# Mutating a minibinder against a bacterial TIR domain-containing protein

The target, a bacterial TIR domain-containing protein: MNYKVFISHKKEDEEAALEIKSTLVESGVEAYLDVLDNTICGDGEKLTNHIKEKIRECTDIIVVLSEKTKFSWWVPFEIGMASQKDMPIANYLLNTQALPDYLEYWPRLKNKMDVKKYVETRKSIASKIVNERAFGTPIQFSNTISETQRFYSELKKKL

The starting binder: SKEFLKKLMDKFAKEMKKERDEYIKKIDENGGDGDPSEEDLEKYFASDEEMDLFKKNFEQFLQ

Predicted structure:
Amino acid sequence: MNYKVFISHKKEDEEAALEIKSTLVESGVEAYLDVLDNTICGDGEKLTNHIKEKIRECTDIIVVLSEKTKFSWWVPFEIGMASQKDMPIANYLLNTQALPDYLEYWPRLKNKMDVKKYVETRKSIASKIVNERAFGTPIQFSNTISETQRFYSELKKKL
Amino acid sequence: SKEFLKKLMDKFAKEMKKERDEYIKKIDENGGDGDPSEEDLEKYFASDEEMDLFKKNFEQFLQ
């Protein structure tokens, strides 16, 4: 599985985004910085189109959140659009003591080790699903637990 | 599900508006001088009209 992680961030959070990218590369994962500048964020159509194009190119998104950026209006677009496509998305928290409760559903990464746990769990869940499809009976249509929900559940246990 | 994501957007919009109103208060208390500024307000927060447009675009995407 070729993983391409896009790291969505405001310019002021770039140092943390670079550290996340370095950790992902060390773990053998292709990673790209995606800076959300004022031109994109100031235009709802441009923001929507930007996120649509990103979702076509990436397998995962990590959103960098700081005290100011956790209230930025681009955040729900990123999370909602990725979630609609069942794409894994996680929040990386910079020096935050509390996360707004509406973001608690998505995994919360706080440091380099959590990024490593993200990659390990992502690969583990992917391998389990491949094995189940190869050797197991197909799950009926009434089963609503997605691969991404399964990944979130397992990752949250390790964080 | 679409309902969960619509509730997420509504809750975020409500919280962002609350934070925007607090930010405006700080600008007014400064007499418009210094930090925070109106430029920062526009950088981080949508107006009510912009938020309505963003919600409309998001709902169309969910279709």

Nothing here was measured experimentally; all structures and binding effects are computational predictions.

1. Against the starting design, L53E with F58Y likely won on binding, and both were kept. The starting binder had no reliably modelled position on the target. Now Tyr58, in its third helix, lay against target Phe77 and Gly80, while Glu53 made no lasting contact. That points toward the tyrosine, but the mutations were not separated.

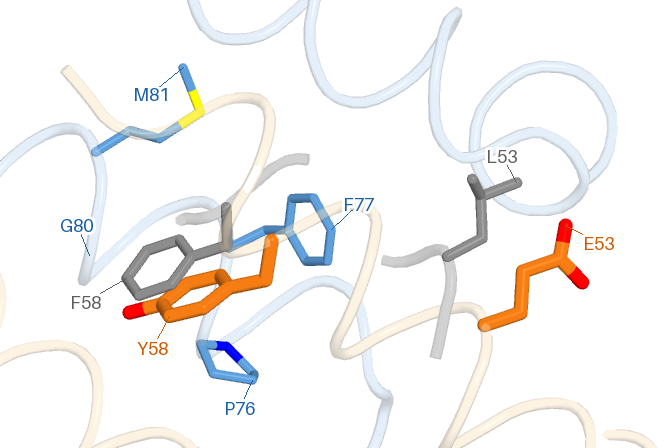
F58Y and L53E near target Pro76, Phe77, Gly80 and Met81, with old side chains gray, new ones orange and target residues blue. Dashes in these pictures mark polar contacts in a single prediction; the text counts only contacts that most of the models share.

2. The verdict on F4N, Y44F and F45M was sharply reduced predicted binding, with no dependable placement. Binder Phe4, in the first helix, had rested on target Tyr105 and Trp106. Tyr44, in the second, had hydrogen-bonded to target Glu12, and loop residue Phe45 had grazed target Phe71. Losing either ring or the tyrosine hydroxyl could have mattered.

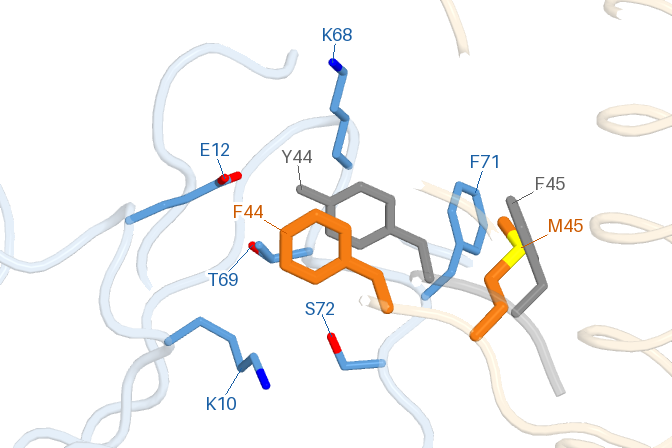
Y44F and F45M near target Lys10, Glu12, Lys68, Thr69 and Phe71.

3. All told, the K11Y variant was predicted to bind more weakly, and its position became uncertain. Lys11, in the first helix, had lain along target Asp101 and Tyr102. A flexible, positive side chain probably suits that acidic neighbor better than a rigid ring.

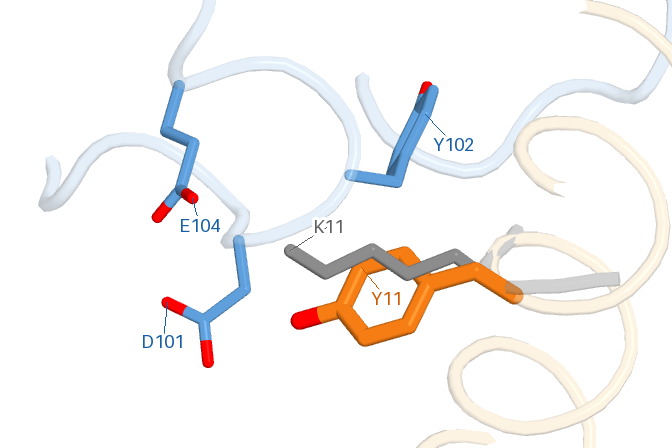
K11Y, laid onto the earlier design's pose, near target Asp101, Tyr102 and Glu104.

4. E19Q with D40Q made the binder worse in prediction and left it without a clear placement. First-helix Glu19 had touched target Phe71, and second-helix Asp40 had formed a salt bridge with target Lys68. Glutamine cannot supply that charge pairing, one plausible cost.

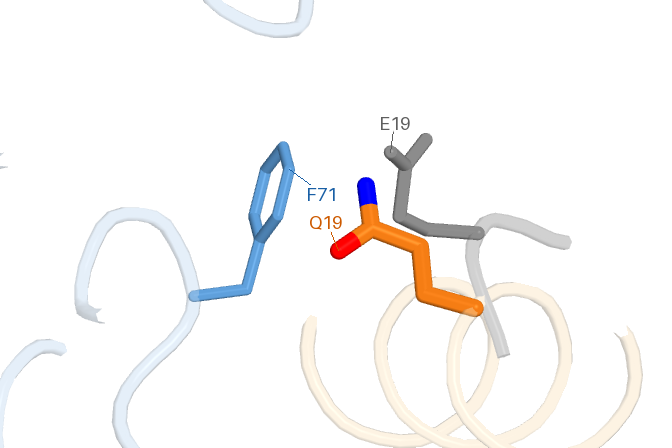
E19Q near target Phe71.

5. Against the best design so far, M16L with Y23D likely lost on binding, and the complex could not be modelled reliably. In the first helix, Met16 had leaned on target Phe71 and Tyr23 had brushed target Lys68. Branched leucine may follow an aromatic face less easily than methionine, though removing the tyrosine could also be responsible.

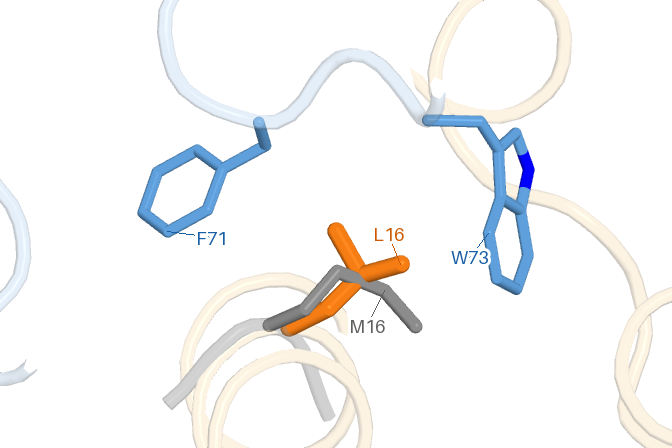
M16L near target Phe71 and Trp73.

6. The verdict on K7N was improved predicted binding, and it was carried forward. Neither side chain at this first-helix position touched the target consistently. Some contacts elsewhere disappeared, including the salt bridge from binder Asp40 to target Lys68, so the contacts do not explain the gain.

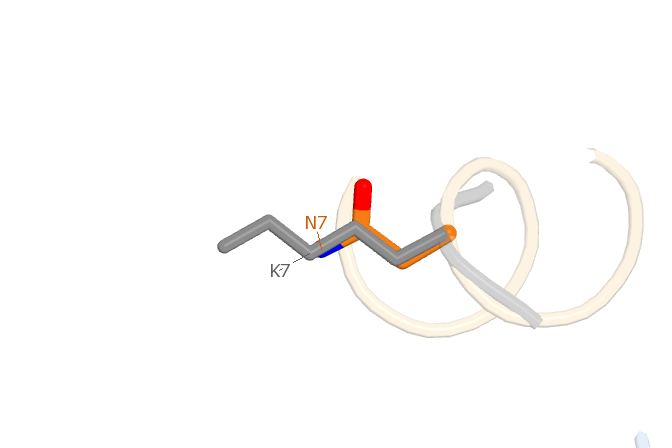
K7N, with no target residue close enough to draw.

7. All told, the K43E and D52E variant was expected to bind more weakly. Second-helix Lys43 had only skimmed target Lys68. Glu43 formed a salt bridge with target Lys10 but also approached target Glu12, whose like charge may have offset the benefit. Position 52, in the third helix, stayed out of contact.

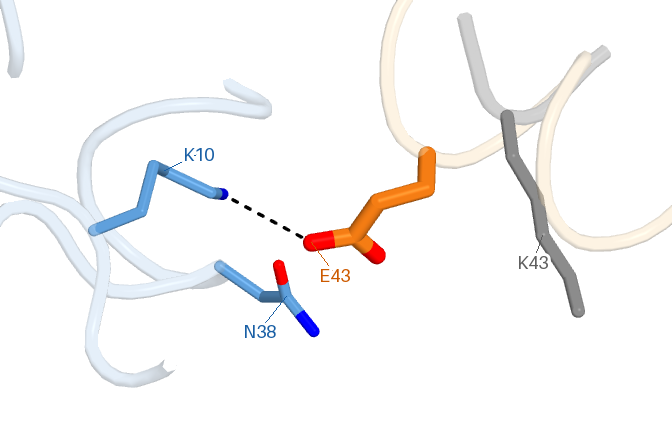
K43E near target Lys10 and Asn38.

8. I24K, D33N and P36V together made the binder much better in prediction, and all were kept. None of these positions, in the first helix and following loop, held a contact before or after. Elsewhere, binder Leu5, Leu8 and Met9 gained target Ser83, Ile79 and Phe77 respectively, while other contacts lapsed. The effect may have been indirect, through the seating of the first helix.

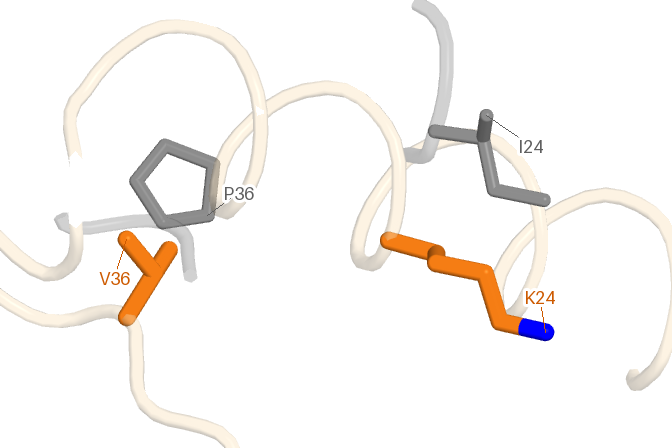
I24K and P36V, with no target residue close enough to draw.

9. Against the best design so far, F12M, M16I and Y58G likely lost heavily on binding, leaving no trustworthy placement. Binder Phe12 had nestled among target Phe71, Ser72, Trp73, Pro76 and Tyr102. Met16 had met target Phe71, and Tyr58 had covered target Pro76 and Phe77. Removing both rings probably stripped away much hydrophobic contact, and glycine also tends to destabilize helices.

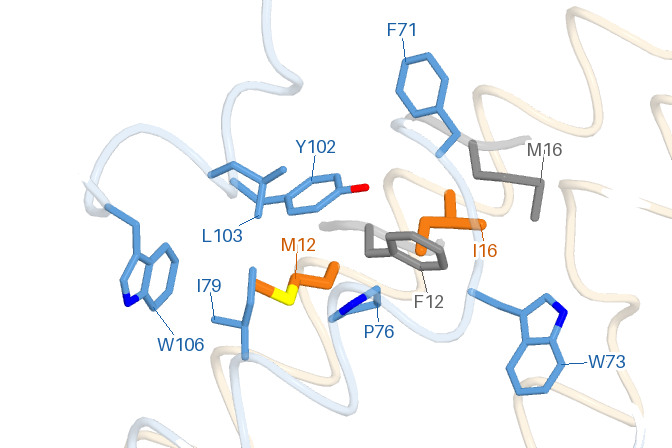
F12M and M16I near target Phe71, Trp73, Pro76 and Tyr102.

10. The verdict on M9F with F12Y was reduced predicted binding. In the first helix, Phe9 retained Met9's contact with target Pro76 but not with Phe77. Tyr12 kept its neighbors and added a hydrogen bond to the backbone of target Phe71. Meanwhile, binder Glu19 lost its salt bridge to target Lys70, so the new bond came with losses elsewhere.

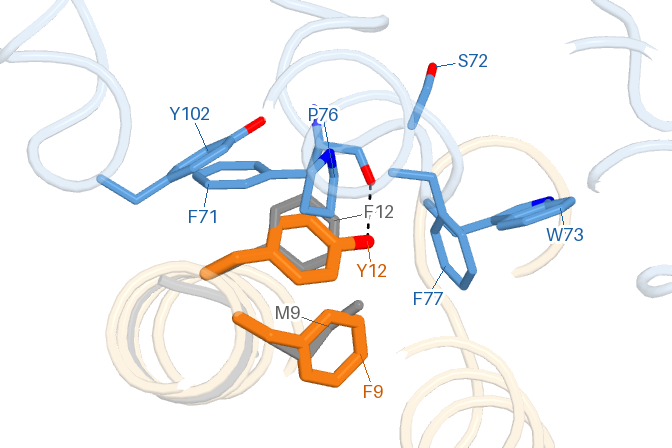
F12Y and M9F near target Phe71, Trp73, Pro76, Phe77 and Tyr102.

11. All told, the L8Y, Y44I and Y58F variant was predicted to bind far more weakly and had no settled position. First-helix Leu8 had fitted among target Pro76, Ile79, Tyr102 and Trp106, where tyrosine may be too bulky. Ile44 could not keep the hydrogen bond to target Glu12, and Phe58 undid part of the first variant. Any of these could have contributed.

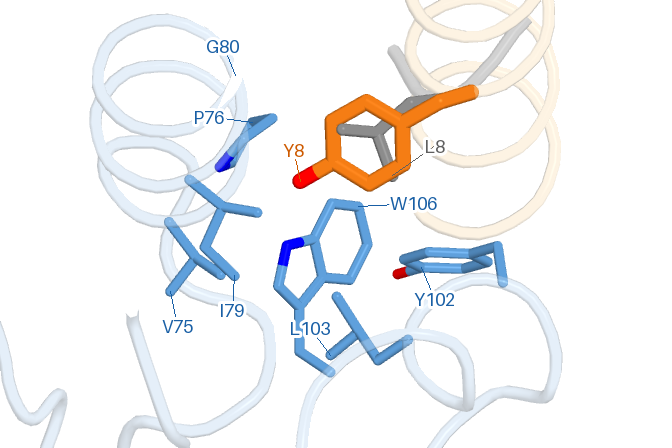
L8Y near target Pro76, Ile79, Tyr102 and Trp106.

12. E42K with A46M made the binder worse in prediction. Second-helix position 42 stayed clear of the target, while loop residue Met46 reached target Trp73, which alanine had not steadily done. However, binder Leu8, Met9 and Phe12 lost target Pro76, Phe77 and Trp73 respectively, perhaps outweighing that addition.

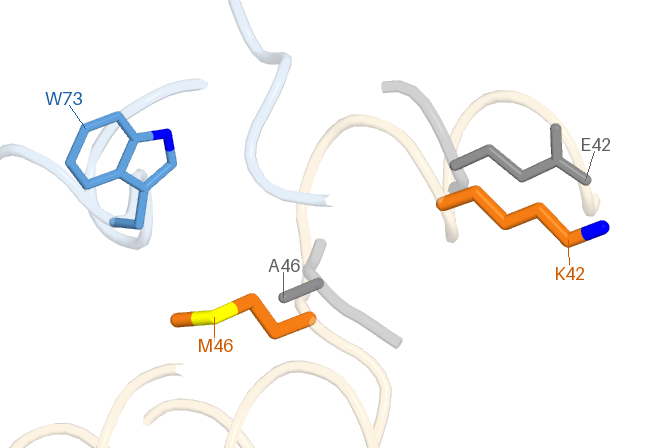
A46M and E42K, with target Trp73.

13. Against the best design so far, F12V, F61Y and L62V likely lost by a wide margin on binding. The smaller Val12 kept only target Pro76 and Tyr102. In the third helix, Phe61 had covered target Gly80, Met81 and Gln84, whereas Tyr61 met Lys52 and Met81. Position 62 still just grazed target Gln84. Poorer filling at 12 and a displaced ring at 61 were both plausible causes.

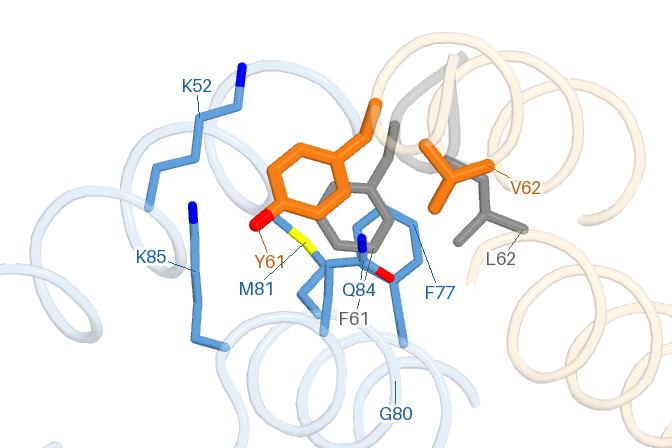
F61Y and L62V near target Lys52, Gly80, Met81 and Gln84.

14. The verdict on F61H was greatly reduced predicted binding. Histidine touched target Thr48 but gave up Gly80, Met81 and Gln84. This single mutation suggested that the site favors a nonpolar ring, which can lie close to the helix where glycine leaves room.

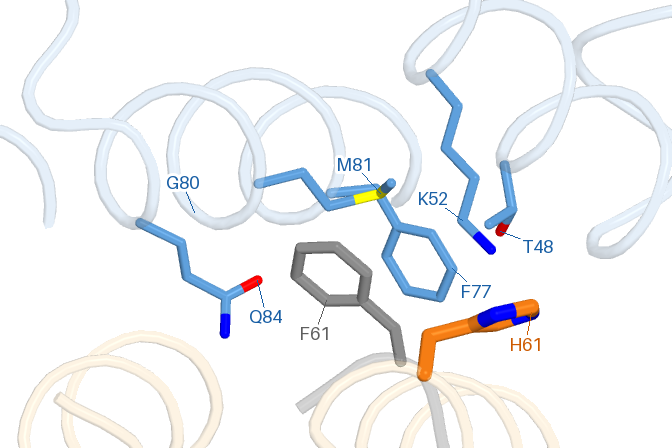
F61H near target Thr48, Gly80, Met81 and Gln84.

15. All told, the M9A variant was expected to bind much more weakly. Methionine had spanned target Pro76 and Phe77, whereas alanine scarcely reached Pro76. Binder Phe61 also lost target Gly80. Since the variant containing Phe9 had also fared worse, length combined with flexibility may be what suited this position.

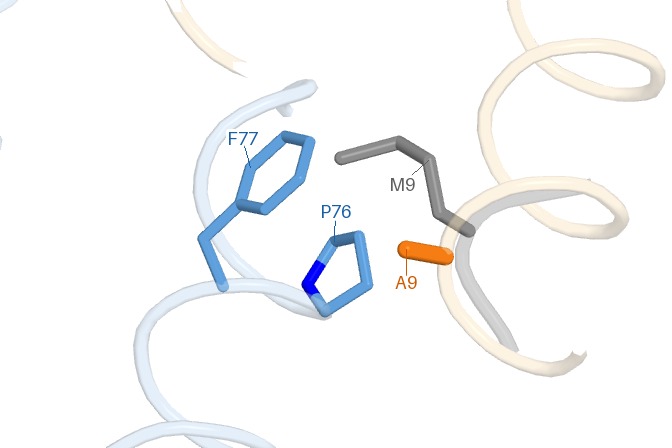
M9A near target Pro76 and Phe77.

16. E22K made the binder much worse in prediction, although neither residue at this first-helix position had a lasting target contact. Nearby, binder Glu19 lost its salt bridge to target Lys70, and binder Tyr58 also left target Pro76. Added positive charge may be unwelcome toward the target's lysine-bearing loop, but no direct contact established this.

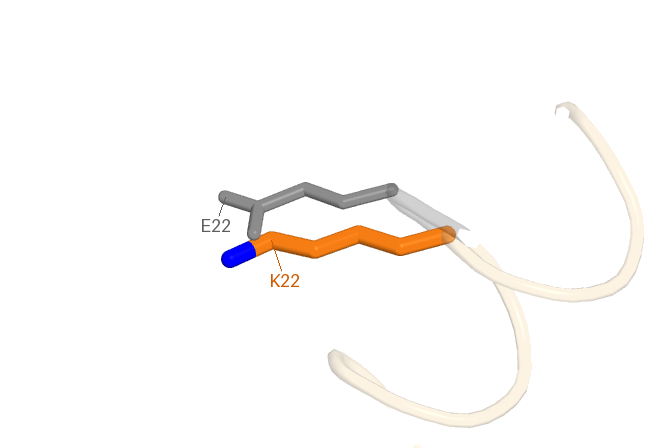
E22K, with no target residue close enough to draw.

17. Against the best design so far, D10N, A13L and A46M likely won on binding, and all were kept. First-helix positions 10 and 13 stayed out of contact, and Met46 again reached target Trp73. Binder Phe54 gained target Cys41, Pro76 and Phe77, while Met9 lost the latter two. A46M had also appeared in the weaker variant 12, so its companions evidently mattered.

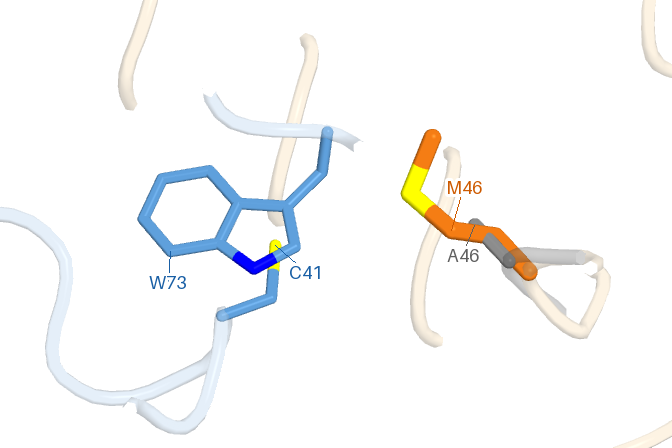
A46M near target Cys41 and Trp73.

18. The verdict on E15F, F45L and E53S was reduced predicted binding. First-helix Glu15 had hydrogen-bonded to the backbone of target Asp101 and Tyr102, despite Asp101's like charge. Phe15 lost those bonds and lay against target Lys70, Phe71, Pro100 and Tyr102, perhaps disturbing binder Glu19, whose salt bridge to Lys70 disappeared. Leu45 still touched target Phe71, and Ser53 lost a faint contact with target Gly42.

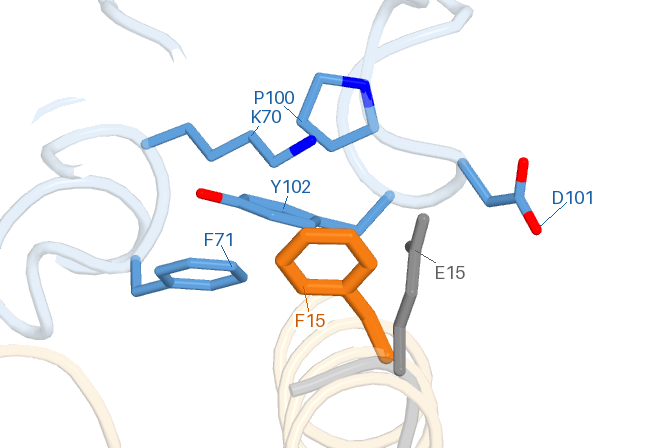
E15F near target Lys70, Phe71, Pro100, Asp101 and Tyr102.

19. All told, the E15A and E53L variant was predicted to bind about the same and was not kept. Ala15 retained only target Phe71, losing the backbone hydrogen bonds but also the repulsion from Asp101. Leu53 gained target Ile40 and Cys41. These effects may have cancelled, so Glu15's bonds did not appear indispensable.

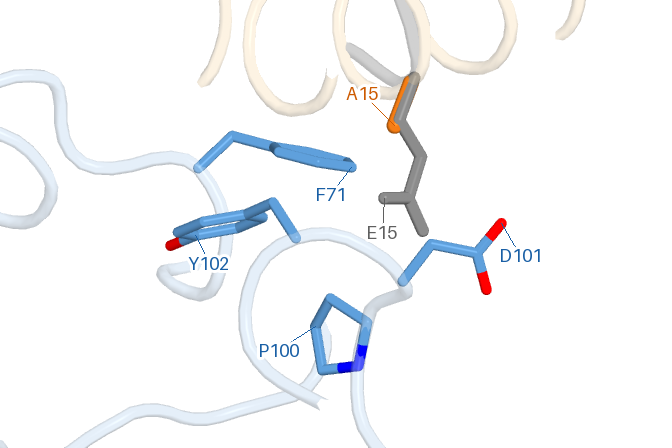
E15A near target Phe71, Pro100, Asp101 and Tyr102.

Variant 17 was the best overall, carrying K7N, D10N, A13L, I24K, D33N, P36V, A46M, L53E and F58Y. It had a confidently modelled interface and was predicted to bind far better than the starting design.

Its sequence: SKEFLKNLMNKFLKEMKKERDEYKKKIDENGGNGDVSEEDLEKYFMSDEEMDEFKKNYEQFLQ

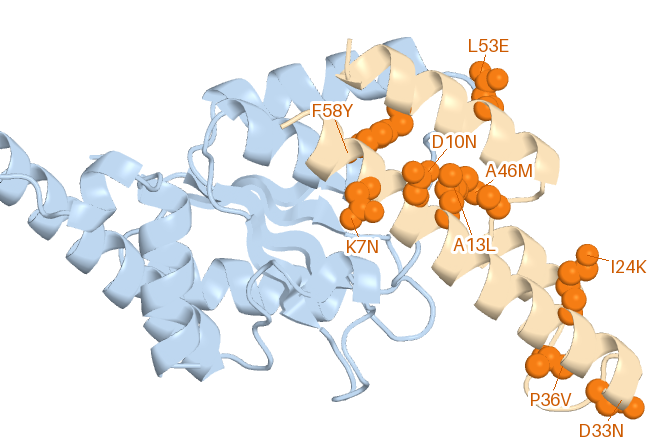
The final complex, with the target pale blue, the binder pale orange and side chains that differ from the start as orange spheres.

The predictions favor a binder that covers the target's aromatic and hydrophobic surface. In the binder's first helix, that means Phe4 against target Tyr105 and Trp106, a medium aliphatic Leu8 beside Ile79, aromatic Phe12 among Phe71, Pro76 and Tyr102, and flexible Met16 on Phe71. In the third helix, the rings of Phe54 and Tyr58 cover target Pro76 and Phe77, and nonpolar Phe61 lies over Gly80 and Met81. Single mutations supported Phe61, Lys11 and Met9, although Met9 had no steady contact in the final model.

Around this core, the predictions favor complementary polar groups: binder Glu19 with target Lys70, Asp40 with Lys68, and both Lys43 and the Tyr44 hydroxyl with Glu12. They disfavor histidine at binder position 61, alanine at 9, tyrosine at 11 and lysine at 22. Shrinking Phe12, enlarging Leu8 or replacing Tyr44 or Tyr58 also looked risky, though these were tested only alongside other mutations.